# A nanobody against prefoldin subunit 1

The target is subunit 1 of Chlamydomonas prefoldin, a chaperone complex that delivers unfolded proteins to a chaperonin. The site is helical and brings together residues from near both ends of the chain.

Target sequence: MASEQEEREKAFLELQDRAQTNVDLLRRVLQSERAATVTKQRMELVMAELKAVPDSAPIYQQIGRAYFLEPKAAVLKDGEETIKAATTEAEVCKKKMETLEKKLAETKKEMQELAKAS

Starting nanobody: EVQLVESGGGLVQPGGSLRLSCAASGFTISDYNMAWFRQAPGKEREGVSGIWISLGLAYYADSVKGRFTISSDNAKNTVYLQMNSLRPEDTAVYYCARVKRLRILRFSDDDADYWGKGTLVTVSS

Structure prediction before any mutation:
Amino acid sequence: MASEQEEREKAFLELQDRAQTNVDLLRRVLQSERAATVTKQRMELVMAELKAVPDSAPIYQQIGRAYFLEPKAAVLKDGEETIKAATTEAEVCKKKMETLEKKLAETKKEMQELAKAS
Amino acid sequence: EVQLVESGGGLVQPGGSLRLSCAASGFTISDYNMAWFRQAPGKEREGVSGIWISLGLAYYADSVKGRFTISSDNAKNTVYLQMNSLRPEDTAVYYCARVKRLRILRFSDDDADYWGKGTLVTVSS
């Protein structure tokens, strides 16, 4: 039979594994949030530049290895949709980070309690 | 390549203090668990303290609780062991290690995947 101390150690190790999974996930979510924020900021600059271009001017967009002629209105609409999607993604990531941070705080408290029960 | 280099050992009188440093290269310490072990002459190597840097959790062997403090400076990629109120029984070679997990009952050599060369601490009686 496992002793009470051995069962406490096993529980501590299981909590440690769970916390490590959440730490790893938090890092990935942070990277996703940063990428979305950069996309949003980059597109906002592009949109400001495009609004200064005459409506009649040809605008070419690179899609893969090709360039396609696009009306200014279509390019602006695509840019607005990109900003909206990036903003939503950043918000989703921030909420997920908050949830993971709460889970980590709870797990940290449980690990500290197991370490004290000697 | 992973390297751990300890420093700060030396001769000290009982009741004195020393701070050991462990400079890490080849990895980022905040992504891992780090620990200090020690080996006294004629004894098995034993865990002294461990830290989960990203969570800010530190653990100590009962024999050193209240006297030793483990810490890190992530910008310098360095782990420290502040040793206060030193006793003759603290005389040992102190090793820094990167560990796969922390333990609360007994640290095991099997938990370490990289070791430093060690630094000698002598506490004169």

Residues are numbered sequentially along each chain, without an antibody numbering scheme. The binder's CDR1 meets target R27, its CDR2 covers a largely nonpolar patch including A19, V23, L104 and M111, and its CDR3 runs along the stretch from Q5 to Q16. All structures and changes in binding described here are computational predictions, and none has been checked by experiment.

1. The first mutant carries R101S, in CDR3, where the arginine rests against target L13. It is predicted to be a far worse binder than the starting design, which is retained. No reliable binding pose emerges, so the cause is uncertain, but serine may be too small to cover L13 or support the loop.

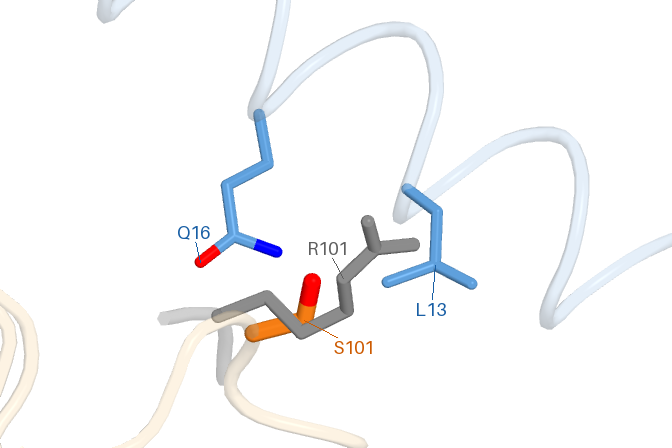
R101S beside target L13 and Q16, with the old side chain gray, the new one orange and target residues blue. Each close-up shows one of several predicted models, with close polar atoms joined by dashes; the text follows the consensus of the predictions, so the two can differ.

2. S54A changes a CDR2 serine that grazes target V23 and R27. This form is predicted to grip the target more tightly and becomes the best design so far. The alanine brushes only V23. The contacts explain little, though a methyl group may suit that nonpolar neighbor better than a hydroxyl does.

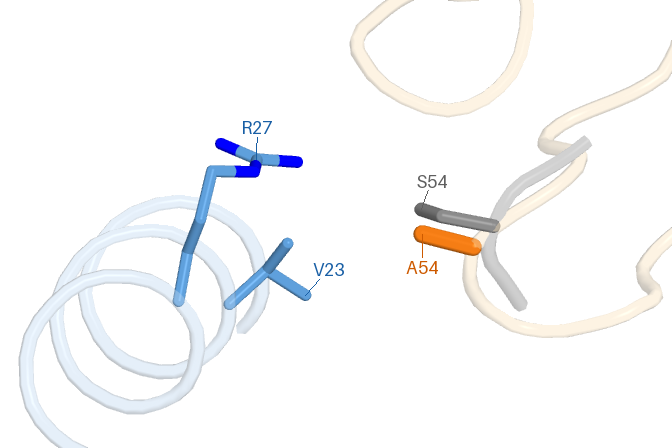
S54A with target V23 and R27.

3. L55D and Y59F are made together. Binder L55 lies against target V23 and L104 and hydrogen bonds through its backbone to K108, while Y59 contacts target F12 and A115. The pair renders the modeled binder far less sticky and is dropped. The complex cannot be placed with confidence. A charge among nonpolar residues is the likelier cause, although neither mutation is tested alone.

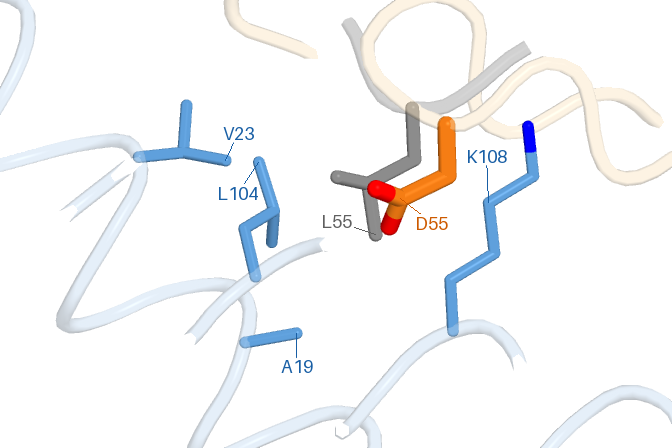
L55D with target A19, V23, L104 and K108.

4. W52L and L55E replace the same leucine and a tryptophan that covers target Q16, A19, Q20 and M111. We would expect binding to be far weaker than that of the best design so far, and neither is kept. No dependable pose is found. Losing the ring, adding a charge, or both could be responsible.

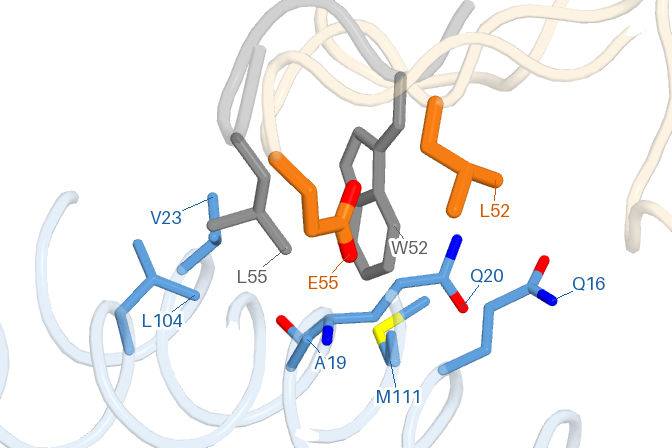
W52L and L55E with target Q16, A19, Q20, V23, L104 and M111.

5. S30Y alters a serine that now only skims target R27, and L105H a leucine lying on target Q5 and E9. Predicted binding is about steady, and the pair is not adopted. Y30 makes no lasting contact, while H105 stays against Q5 and hydrogen bonds to E9, perhaps an even exchange.

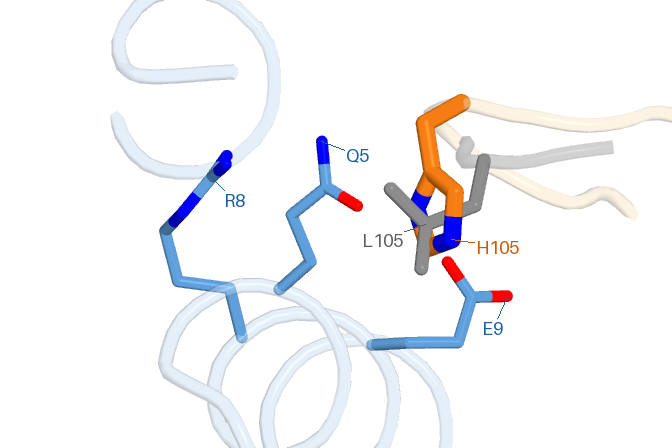
L105H with target Q5, R8 and E9.

6. W52F puts a smaller ring where the tryptophan meets target Q16, A19, Q20 and M111. The modeled complex suggests that it tightens binding, and it is carried forward. Phenylalanine keeps the same partners, and hydrogen bonds form from the binder's S30 backbone to target R27 and from binder N33 to target Q16. The smaller ring may let CDR1 settle closer.

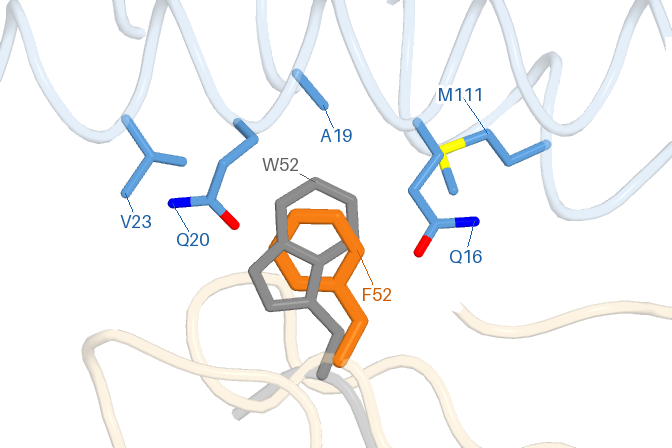
W52F with target Q16, A19, Q20, V23 and M111.

7. G56D adds a side chain to a CDR2 glycine that has no persistent target contact. The mutant is predicted to be about as good a binder as the best design so far, which stands. The aspartate only grazes target K108, apparently too lightly to profit from the opposite charge.

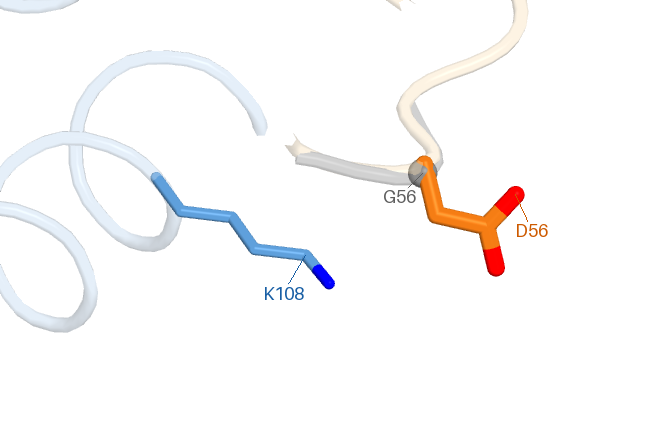
G56D with target K108.

8. S30G changes a serine whose backbone bonds to target R27, and Y59V the tyrosine on target F12 and A115. This form is computed to grip more tightly, and both mutations are kept. G30 preserves the backbone bond, and V59 touches F12 alone. Binder F52 trades target M111 for V23, binder L55 now leans on target K108, and the G56 backbone bonds to that lysine. CDR2 seems to reseat itself, but the credit cannot be assigned to either mutation.

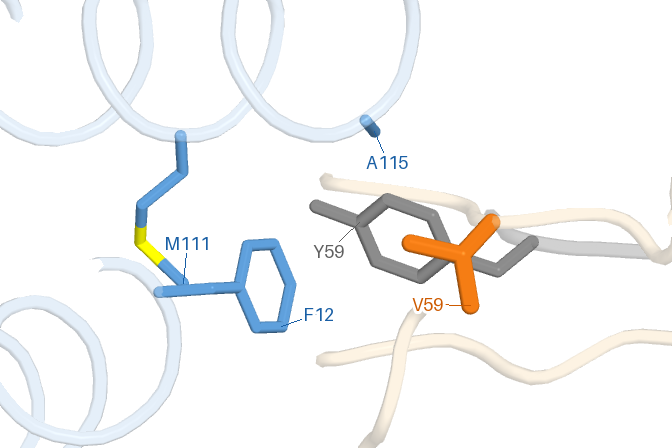
Y59V with target F12, M111 and A115.

9. L57Y replaces a leucine nestled against target F12, K108 and M111. Predicted binding is lower, so the leucine stays. Tyrosine keeps those partners, reaches target Q112 and bonds to the M111 backbone, but framework K65 of the binder loses its hydrogen bond to the backbone of target A115. The larger ring may push the binder slightly out of position despite the added contacts.

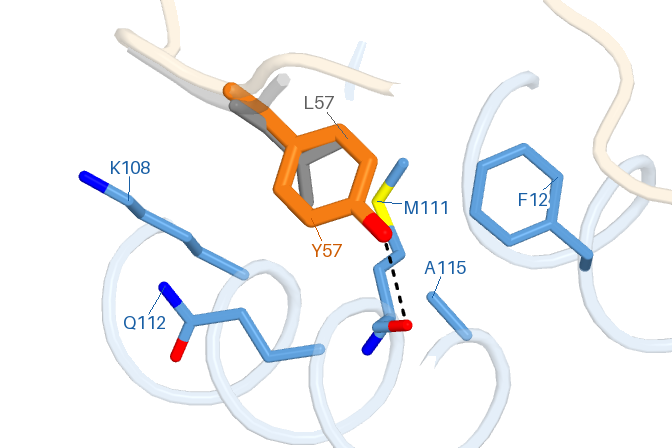
L57Y with target F12, K108, M111, Q112 and A115.

10. L57K changes that leucine again, together with L102M in CDR3, where the leucine contacts target F12 and its backbone bonds to Q16. In the model, the pair makes the binder much less sticky, and it is discarded. There is no trustworthy pose to inspect. Lysine may be unwelcome beside target F12 and the positive K108, but the methionine could also contribute.

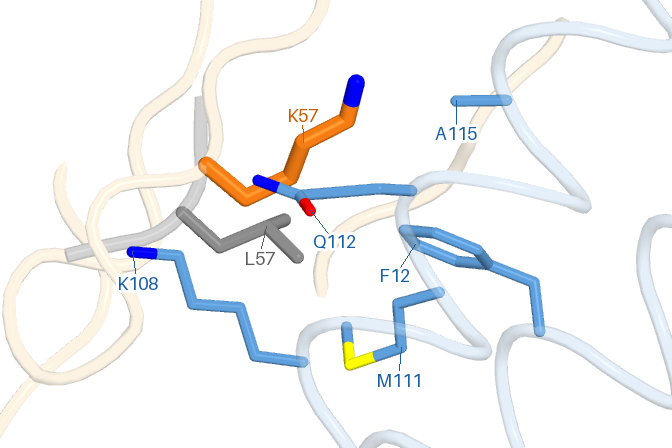
L57K with target F12, K108, M111, Q112 and A115.

11. G56D returns, now at a glycine whose backbone bonds to target K108. We would expect binding on par with the best design so far, and glycine remains. The backbone bond survives, while binder L55 loses its packing against K108. Again no salt bridge forms, which may be why the charge brings no gain.

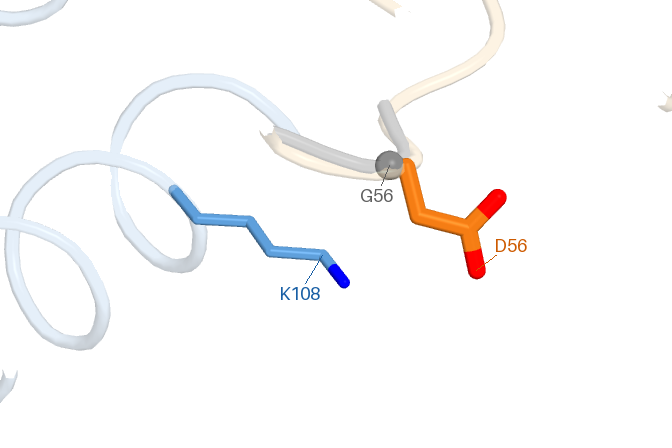
G56D beside target K108.

12. L102Y replaces the leucine that sits against target F12 and bonds through its backbone to Q16. Computed binding is much lower, and the mutation is rejected. Tyrosine keeps the bond but lies on Q16 instead of F12. The binder also loses the bonds from N33 to target Q16 and from G56 to target K108, along with L57's contact with F12. A ring here probably fits poorly and disturbs the other loops.

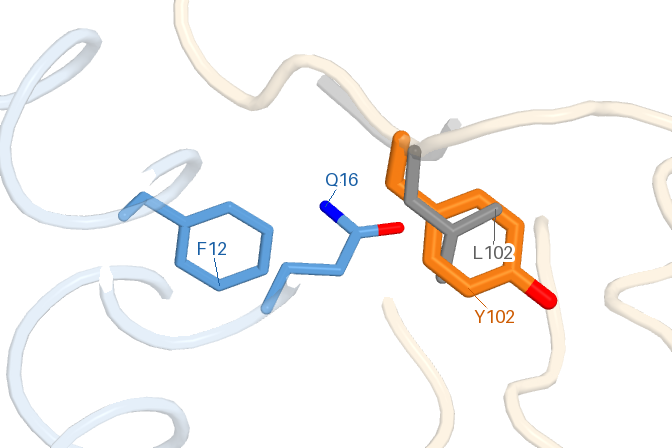
L102Y with target F12 and Q16.

13. N33F replaces an asparagine hydrogen bonded to target Q16, and L105K a leucine that contacts target Q5 and E9. The modeled complex suggests little change in binding, and neither is carried forward. F33 rests on Q16, while K105 retains the Q5 contact and a backbone bond to E9 and adds a salt bridge to target E6. Both may be tolerated, or their effects may cancel.

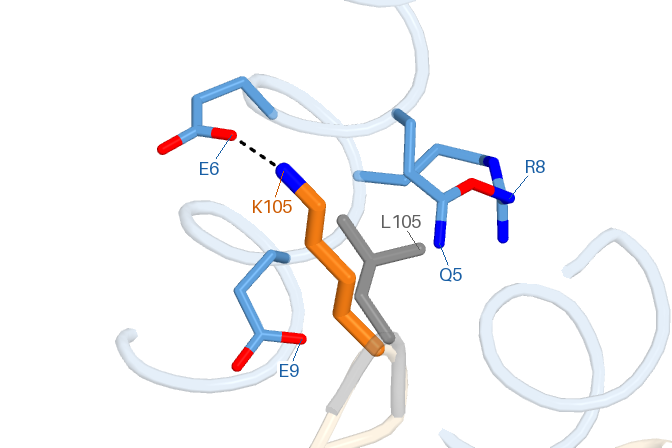
L105K with target Q5, E6, R8 and E9.

14. R101L revisits the arginine on target L13. The mutant is predicted to bind about as well as the best design so far, which keeps its arginine. Leucine leaves L13 and only brushes target Q16. Taken with R101S, this suggests that neither the charge nor the L13 contact is essential, and that side-chain bulk may support the loop.

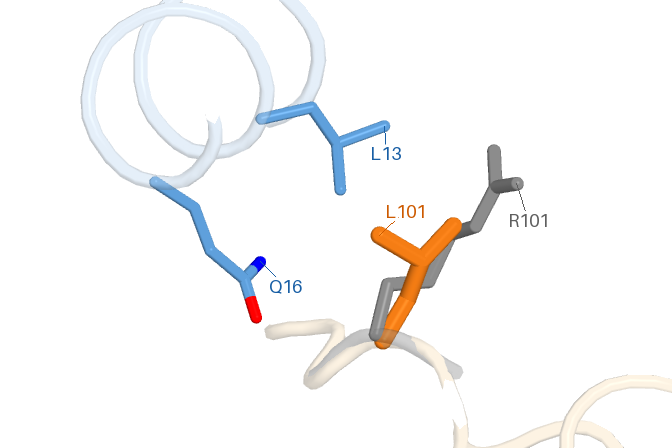
R101L with target L13 and Q16.

15. F52P replaces the ring lying across target Q16, A19, Q20 and V23. This form is predicted to grip far less tightly and is set aside. Proline makes no stable contact. Binder L55 shifts from target L104 to A19, G56 loses its bond to target K108, and L57 leaves target F12. Proline probably both vacates the patch and distorts CDR2.

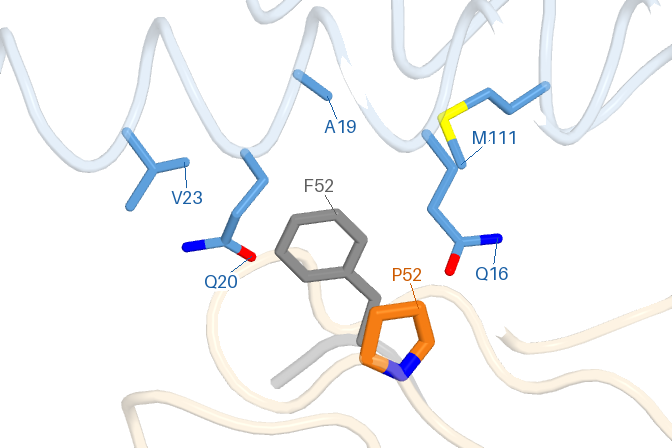
F52P with target Q16, A19, Q20, V23 and M111.

16. F52L changes the same ring, and L55I the leucine against target L104 and K108. Together they render the modeled binder less sticky, and they are not retained. I55 preserves the leucine's contacts, whereas L52 reaches only Q16. Lost coverage at position 52 is the likelier cause, though the pair does not isolate it.

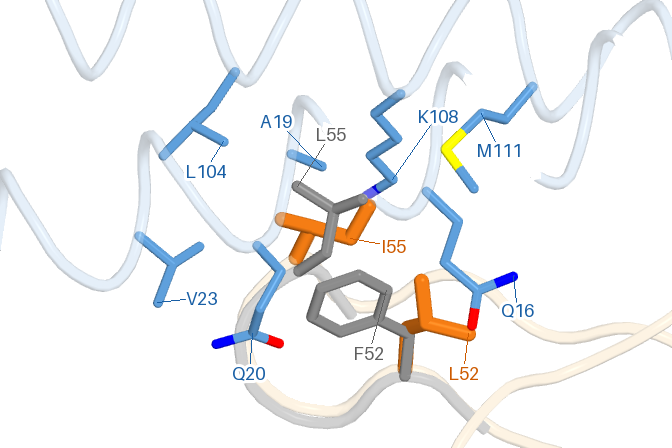
F52L and L55I with target Q16, A19, Q20, V23, L104, K108 and M111.

The best design overall carries S30G, W52F, S54A and Y59V. It is predicted to bind far better than the starting nanobody, with a confidently modeled interface.

Final sequence: EVQLVESGGGLVQPGGSLRLSCAASGFTIGDYNMAWFRQAPGKEREGVSGIFIALGLAVYADSVKGRFTISSDNAKNTVYLQMNSLRPEDTAVYYCARVKRLRILRFSDDDADYWGKGTLVTVSS

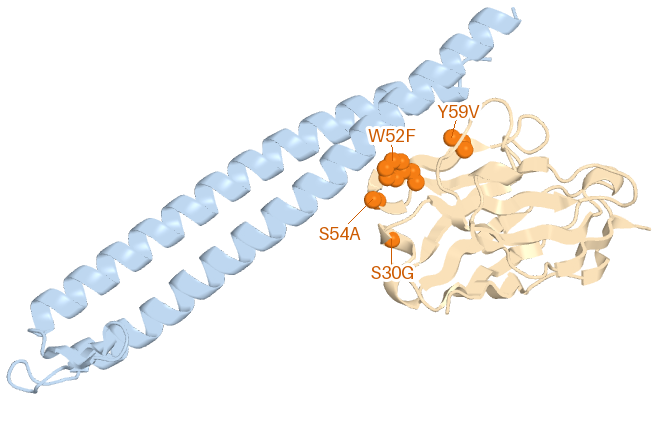
The final complex, with the target pale blue, the binder pale orange and side chains that differ from the start as orange spheres.

The predictions favor a binder with closely fitted nonpolar side chains at the center of the site. In CDR2, that means phenylalanine at 52 across target Q16, A19, Q20 and V23, alanine at 54 beside V23, and leucines at 55 and 57 along target L104, K108 and M111. Binder L57, V59, L102 and I104 gather around target F12, with valine at 59 favored in combination with glycine at 30.

Polar contacts complete the modeled interface. They include backbone hydrogen bonds to target E9, Q16, R27 and K108, and salt bridges from binder D31 to target R27 and from binder R103 to target E9, although D31, R103 and I104 are never varied. Binder position 101 accepts arginine or leucine, and 56 and 105 appear tolerant of the residues tried.

The predictions disfavor proline at 52, tyrosine at 57 or 102, and serine at 101. On the less certain evidence of paired mutations, they also disfavor leucine at 52 and charged residues at 55 or 57.